Recognition of Corynebacterium stationis AlkB by a minibinder

The binder covers a broad, largely hydrophobic surface of strands and bordering loops on its target, the alpha-ketoglutarate-dependent dioxygenase AlkB from Corynebacterium stationis. All structures and outcomes described here are predictions from a structural model and have not been verified by experiment.

Target sequence: PDMALINFYPPGATMGMHQDAYETTLAPIVSLSIGDEAVFRIGSTGHRNKPWDDIALLSGDLVVFGGPNRQAFHGIPETRPGTLDESCGLTEGRINITFRQVYPR

Starting binder, 73 residues: MRQYKKGDFNVVSPKDEELEKKVKKIVEYLKEGNYEKAIELAMEVVAKIIEMAGIPLDFEGEIEKIEVNFLDA

The binder's second strand pairs with the target backbone from Leu62 to Gly66, and its third strand pairs with the target from Asp2 to Phe8. Its two helices cover hydrophobic target residues such as Leu32, Ile34 and Phe99. Every mutation is in the binder, and each variant is built on the running best, initially the starting design.

1. Pro14 to Lys alters a loop residue that grazes target Gly60, and Ile49 to Leu alters a second-helix residue resting on target Leu62. The prediction is no change from the running best. Lys14 finds no lasting partner, while Leu49 keeps the Leu62 contact, as suits an exchange of similar hydrocarbons.

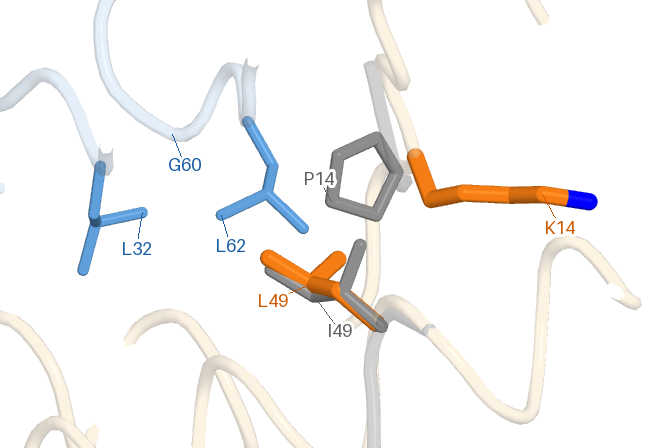
Ile49 to Leu and Pro14 to Lys near target Leu32, Gly60 and Leu62, with old side chains gray, new ones orange and target residues blue. Throughout, dashed lines are the polar contacts of just the one model drawn; the discussion ignores those that don't recur across predictions.

2. Asp8 to Asn changes a loop residue that lies against target Gly66 and Gly67, with a backbone hydrogen bond to Gly66. It comes with Lys24 to Glu, where the first helix meets target Cys88 and Gly89. Binding is expected to be neither stronger nor weaker. Asn8 keeps its contacts and adds target Pro68, while Glu24 retains only Cys88. Neither original charge appears essential.

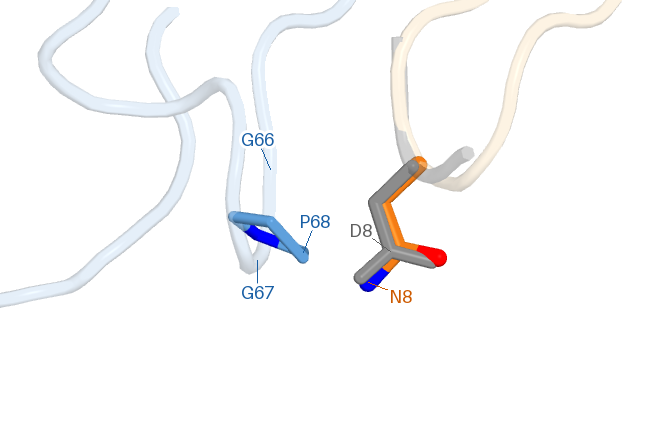
Asp8 to Asn beside target Gly66, Gly67 and Pro68.

3. Asp8 to Gly removes the side chain beside target Gly66 and Gly67, and Glu64 to Lys reverses the charge of a loop residue backbone-bonded to target Asp2. Predicted binding holds steady. Both backbone bonds survive, though position 8 loses its packing. Lys64 lies against target Asp2 and Tyr103 but nears the like charge of Arg105, effects that may offset each other.

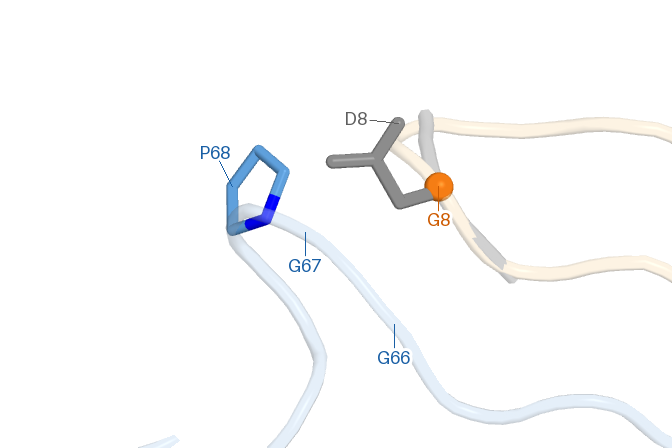
Asp8 to Gly beside target Gly66, Gly67 and Pro68.

4. Lys31 to Arg replaces a hydrogen-bond donor to the backbone of target Gly89, and Ile63 to Met replaces a residue nestled against target Pro1, Asp2, Met3 and Phe99. The variant is predicted to keep the affinity of the running best. Arg31 makes the same bond and Met63 adds target Ala4, but binder Met43 and Ile66 lose packing. The contacts seem merely redistributed.

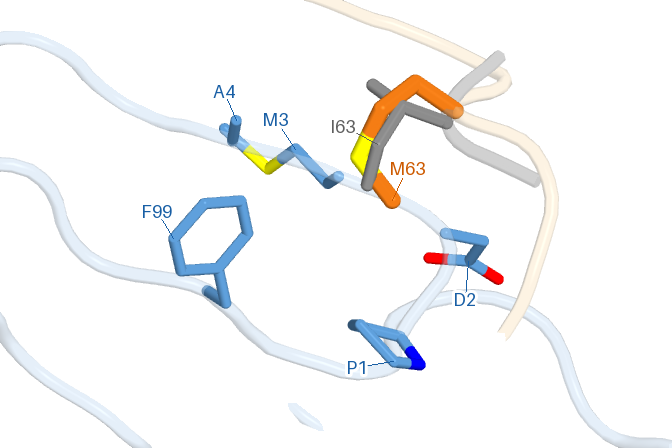
Ile63 to Met among target Pro1, Asp2, Met3, Ala4 and Phe99.

5. Phe70 to Asn removes a third-strand ring lying on target Phe8, and Asp72 to Leu changes a loop residue that skims target Pro10 and Ala13. The model shows no change from the running best. Asn70 still meets Phe8 and Leu72 remains peripheral, suggesting that the binder's ring is dispensable.

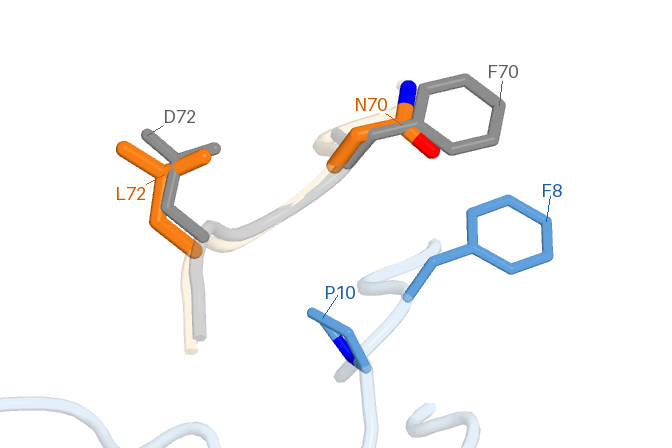
Asp72 to Leu and Phe70 to Asn near target Phe8 and Pro10.

6. Asp8 to Met, beside target Gly66 and Gly67, is paired with Glu60 to Tyr, a loop position in faint contact with target Pro1. There is reason to expect binding of about the same strength. Met8 reproduces the aspartate's contacts, and Tyr60 leans on target Arg105 without evident benefit.

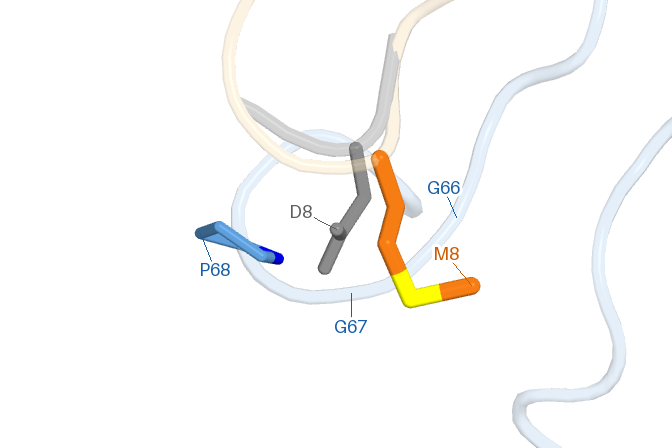
Asp8 to Met beside target Gly66, Gly67 and Pro68.

7. Tyr4 to Phe removes the hydroxyl from a first-strand residue on target Ile55. Ile39 to Pro alters the second helix over target Ala4, Ile6 and Phe99. Computed binding stays level. Both new residues keep these partners. Proline often disrupts helices, but may be tolerated here because it sits early in the helix and remains nonpolar.

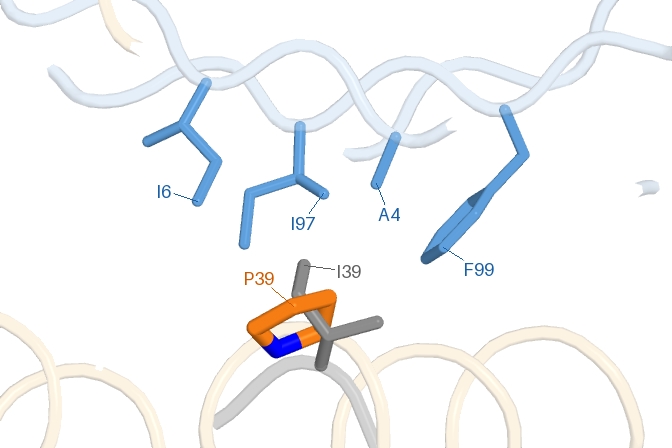
Ile39 to Pro against target Ala4, Ile6, Ile97 and Phe99.

8. Phe9 to Tyr adds a hydroxyl to a second-strand ring set among target Phe40, Ile42, Ile55, Val63 and Phe65. Lys24 to Val shortens the residue on target Cys88 and Gly89. Affinity is predicted to match the running best. Val24 keeps both partners. Binder Tyr9 gives up Ile55 and Val63, but it and binder Asp8 now hydrogen-bond to target Asn69, perhaps compensating.

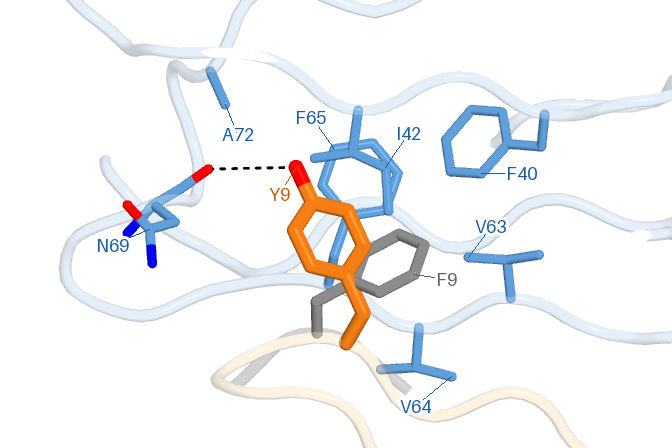
Phe9 to Tyr among target Phe40, Ile42, Val63, Phe65 and Asn69.

9. Phe9 to Ser takes the ring out of that hydrophobic cluster, and Lys65 to Phe alters a third-strand residue backbone-bonded to target Asp2 and Ala4. No change from the running best is predicted. Ser9 makes only glancing contacts, and binder Asp8 loses its bond to target Gly66. The new phenylalanine covers target Met3 and keeps only the Ala4 bond. The contacts do not explain why such losses are tolerated.

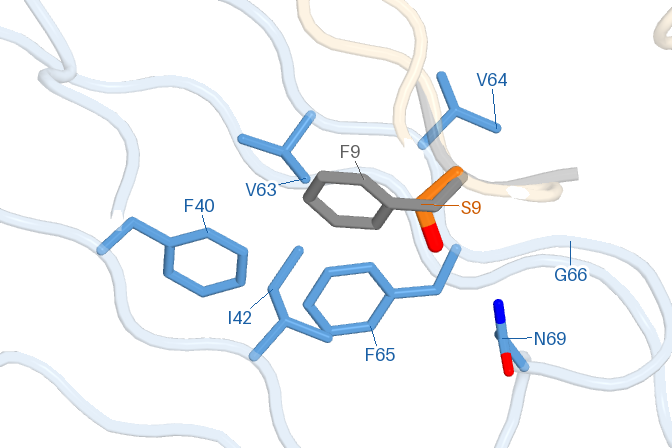
Phe9 to Ser near target Phe40, Ile42, Val63, Phe65 and Asn69.

10. Asp8 to Thr, beside target Gly66 and Gly67, accompanies Leu71 to Asn, a loop residue that covers target Phe8, Tyr9 and Met15 and bonds to the Phe8 backbone. Binding should be neither stronger nor weaker, according to the model. Thr8 adds a hydrogen bond to Gly66 and contact with target Pro68. Asn71 adds bonds to target Asn7 and Phe8 but packs only on Tyr9, and binder Ala73 leaves target Pro10. Polar gains plausibly balance lost packing.

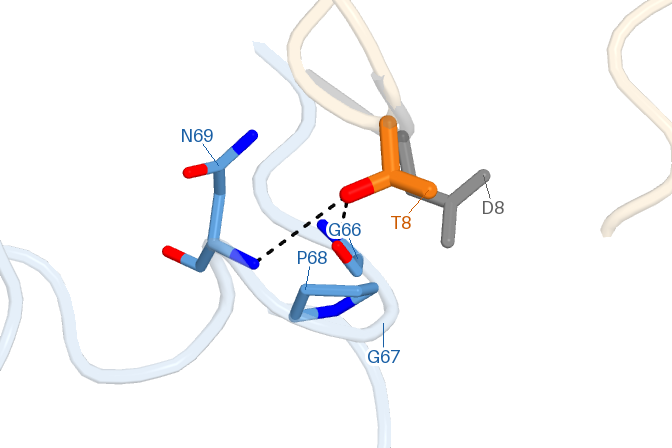
Asp8 to Thr beside target Gly66, Gly67, Pro68 and Asn69.

11. Glu64 to Gln neutralizes the residue backbone-bonded to target Asp2, and Ile66 to Thr alters a third-strand residue on target Ile6. Predicted binding is essentially unmoved. Gln64 keeps the bond, while Thr66 leaves Ile6 and only brushes target Ala4. The lost contact seems to be a minor one.

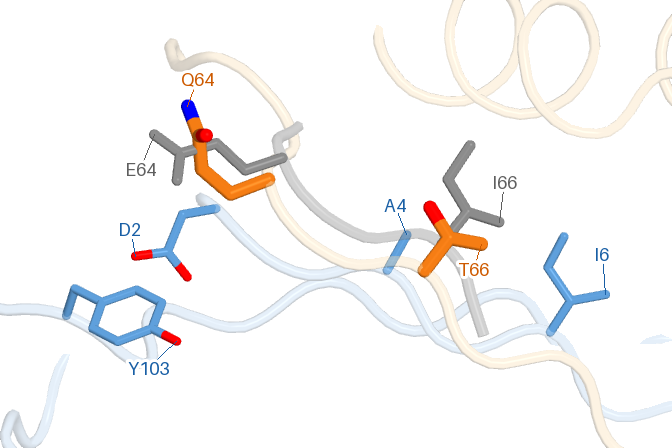
Glu64 to Gln and Ile66 to Thr near target Asp2, Ala4, Ile6 and Tyr103.

12. Glu60 to Tyr, at the fringe near target Pro1, is combined with Ala73 to Thr, the terminal residue on target Pro10. The variant is expected to retain the affinity of the running best. Tyr60 only grazes Pro1 this time, and Thr73 adds target Ala13, probably too exposed a contact to matter.

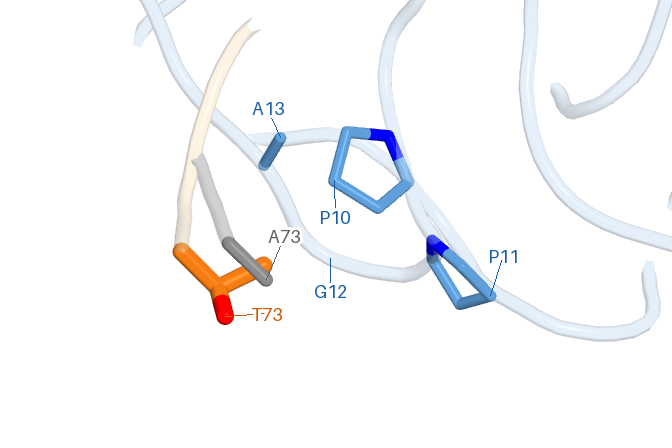
Ala73 to Thr beside target Pro10, Pro11, Gly12 and Ala13.

13. Phe9 to Leu puts an aliphatic side chain into the cluster around target Phe40, Ile42 and Phe65. Val68 to Leu lengthens a third-strand residue on target Ile6 and Phe8. The prediction is an improvement, and this variant becomes the running best. Leu9 keeps those partners but drops target Ile55 and Val63, while Leu68 keeps Ile6 and Phe8. Binder Asn69 gains packing on target Asn7, but binder Leu30 leaves Phe8 and Tyr35 leaves both Ile6 and Phe8. The leucines may fit more comfortably, though the contacts offer no clear explanation and neither mutation can be credited alone.

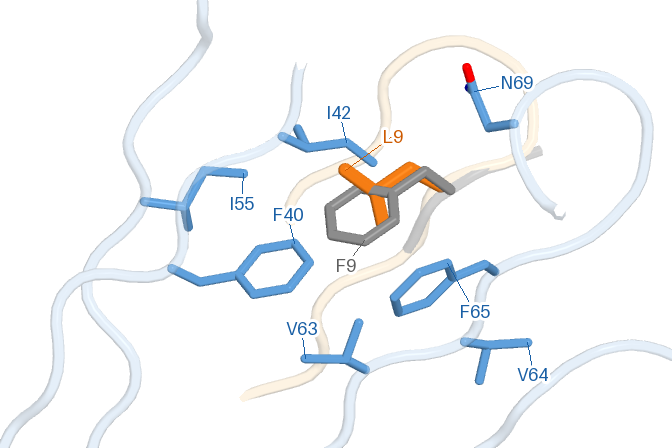
Phe9 to Leu among target Phe40, Ile42, Ile55, Val63 and Phe65.

14. Val27 to Lys charges a first-helix residue seated on target Ile34, Gly89 and Leu90, and Glu64 to Asp shortens the residue bonded to target Asp2. There is reason to expect weaker binding, so the running best stands. Lys27 keeps Ile34 and forms a salt bridge with target Glu92, but leaves Gly89 and Leu90, and binder Lys31 loses its bond to Gly89. Asp64 keeps its backbone bond while bringing its negative charge close to Asp2. Either the loosened grip on the loop or the repulsion could be responsible.

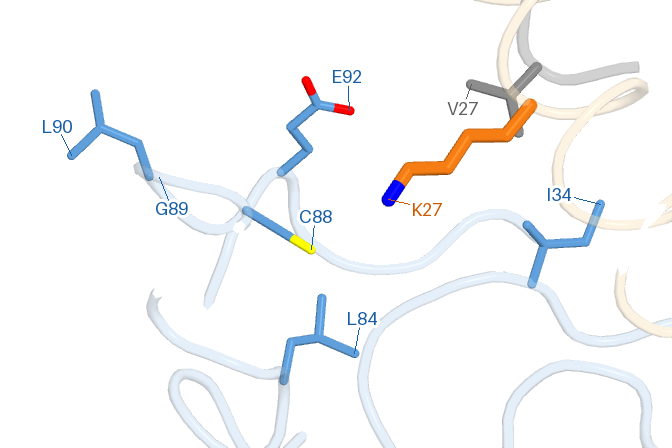
Val27 to Lys near target Ile34, Gly89, Leu90 and Glu92.

15. Glu20 to Ala trims a first-helix residue that skims target Ser87, and Leu57 to Arg alters a loop residue on target Pro28. Computed binding holds steady. Both contacts persist, arginine's aliphatic stem presumably standing in for leucine. Binder Ile55 gains contact with target Val64 as binder Val46 leaves target Leu32.

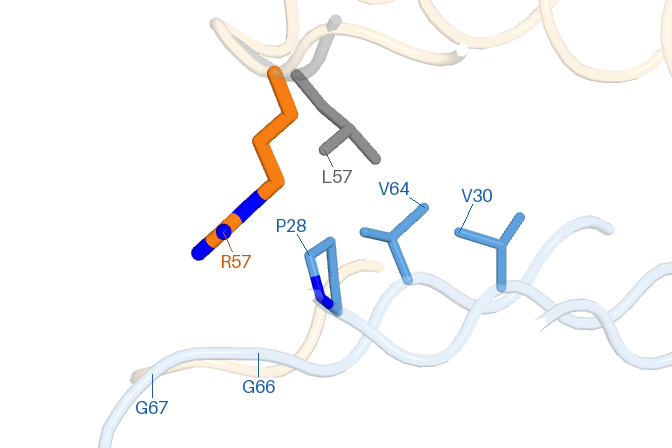
Leu57 to Arg near target Pro28, Val30 and Val64.

16. Asp8 to Gly removes the side chain beside target Gly66 and Gly67, and Asn10 to Tyr alters a second-strand residue backbone-bonded to target Val64. The variant is predicted to gain affinity and becomes the running best. Both backbone bonds remain, and Tyr10 lays its ring on Val64. Binder Tyr4 now packs on target Ile42 and Asp53 and hydrogen-bonds to Asp53, while binder Lys6 loses its salt bridge there. Covering Val64 is a plausible source of the gain, since Gly8 brought none in variant 3. That variant had a different background and companion mutation, however, so a more flexible loop may also contribute.

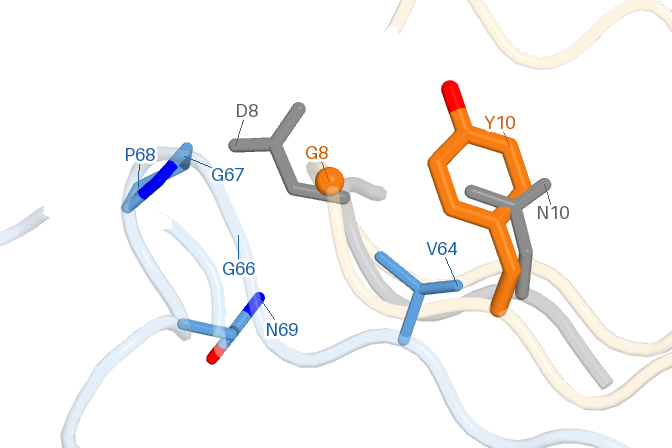
Asp8 to Gly and Asn10 to Tyr along target Val64, Gly66, Gly67, Pro68 and Asn69.

The best design overall is variant 16, which carries Asp8 to Gly, Phe9 to Leu, Asn10 to Tyr and Val68 to Leu. It is predicted to bind far better than the starting design, and its interface is modelled with confidence.

Final binder: MRQYKKGGLYVVSPKDEELEKKVKKIVEYLKEGNYEKAIELAMEVVAKIIEMAGIPLDFEGEIEKIELNFLDA

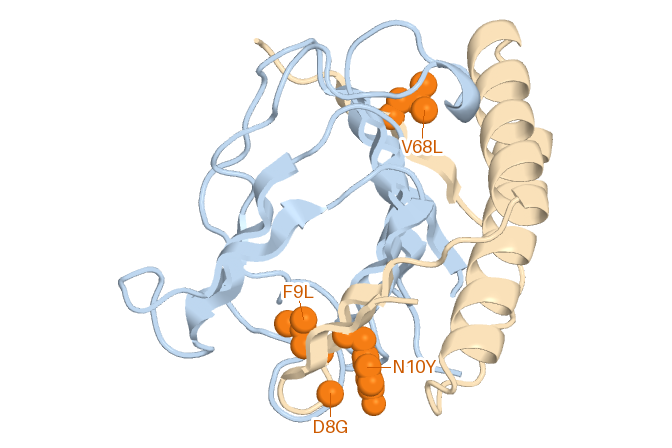
The final complex, with the target pale blue, the binder pale orange and side chains that differ from the start shown as orange spheres.

The predictions favor a binder that pairs with both exposed strand segments of this target. Binder positions 8, 10 and 12 bond to the backbone of target Gly66, Val64 and Leu62, while positions 64, 65, 67, 69 and 71 follow the target from Asp2 to Phe8. The favored side chains along these strands arrive in pairs: leucines at 9 and 68, facing target Ile42 and Phe65 on one side and Ile6 and Phe8 on the other, and glycine at 8 with tyrosine at 10 over target Val64.

Between the strands, the modelled interface is mostly nonpolar. Binder Val23 and Val27 cover target Ile34, and binder Ile39, Met43, Val46, Phe59 and Ile63 surround target Phe99, though most of these go untested. Binder positions 24, 57, 60, 70, 72 and 73 appear permissive, and extra contacts at the rim bring little by themselves. The combination to avoid is lysine at 27 with aspartate at 64. Even with a new salt bridge, it is predicted to bind less well than a design with a small hydrophobic residue against target Leu90 and no like charge crowding target Asp2.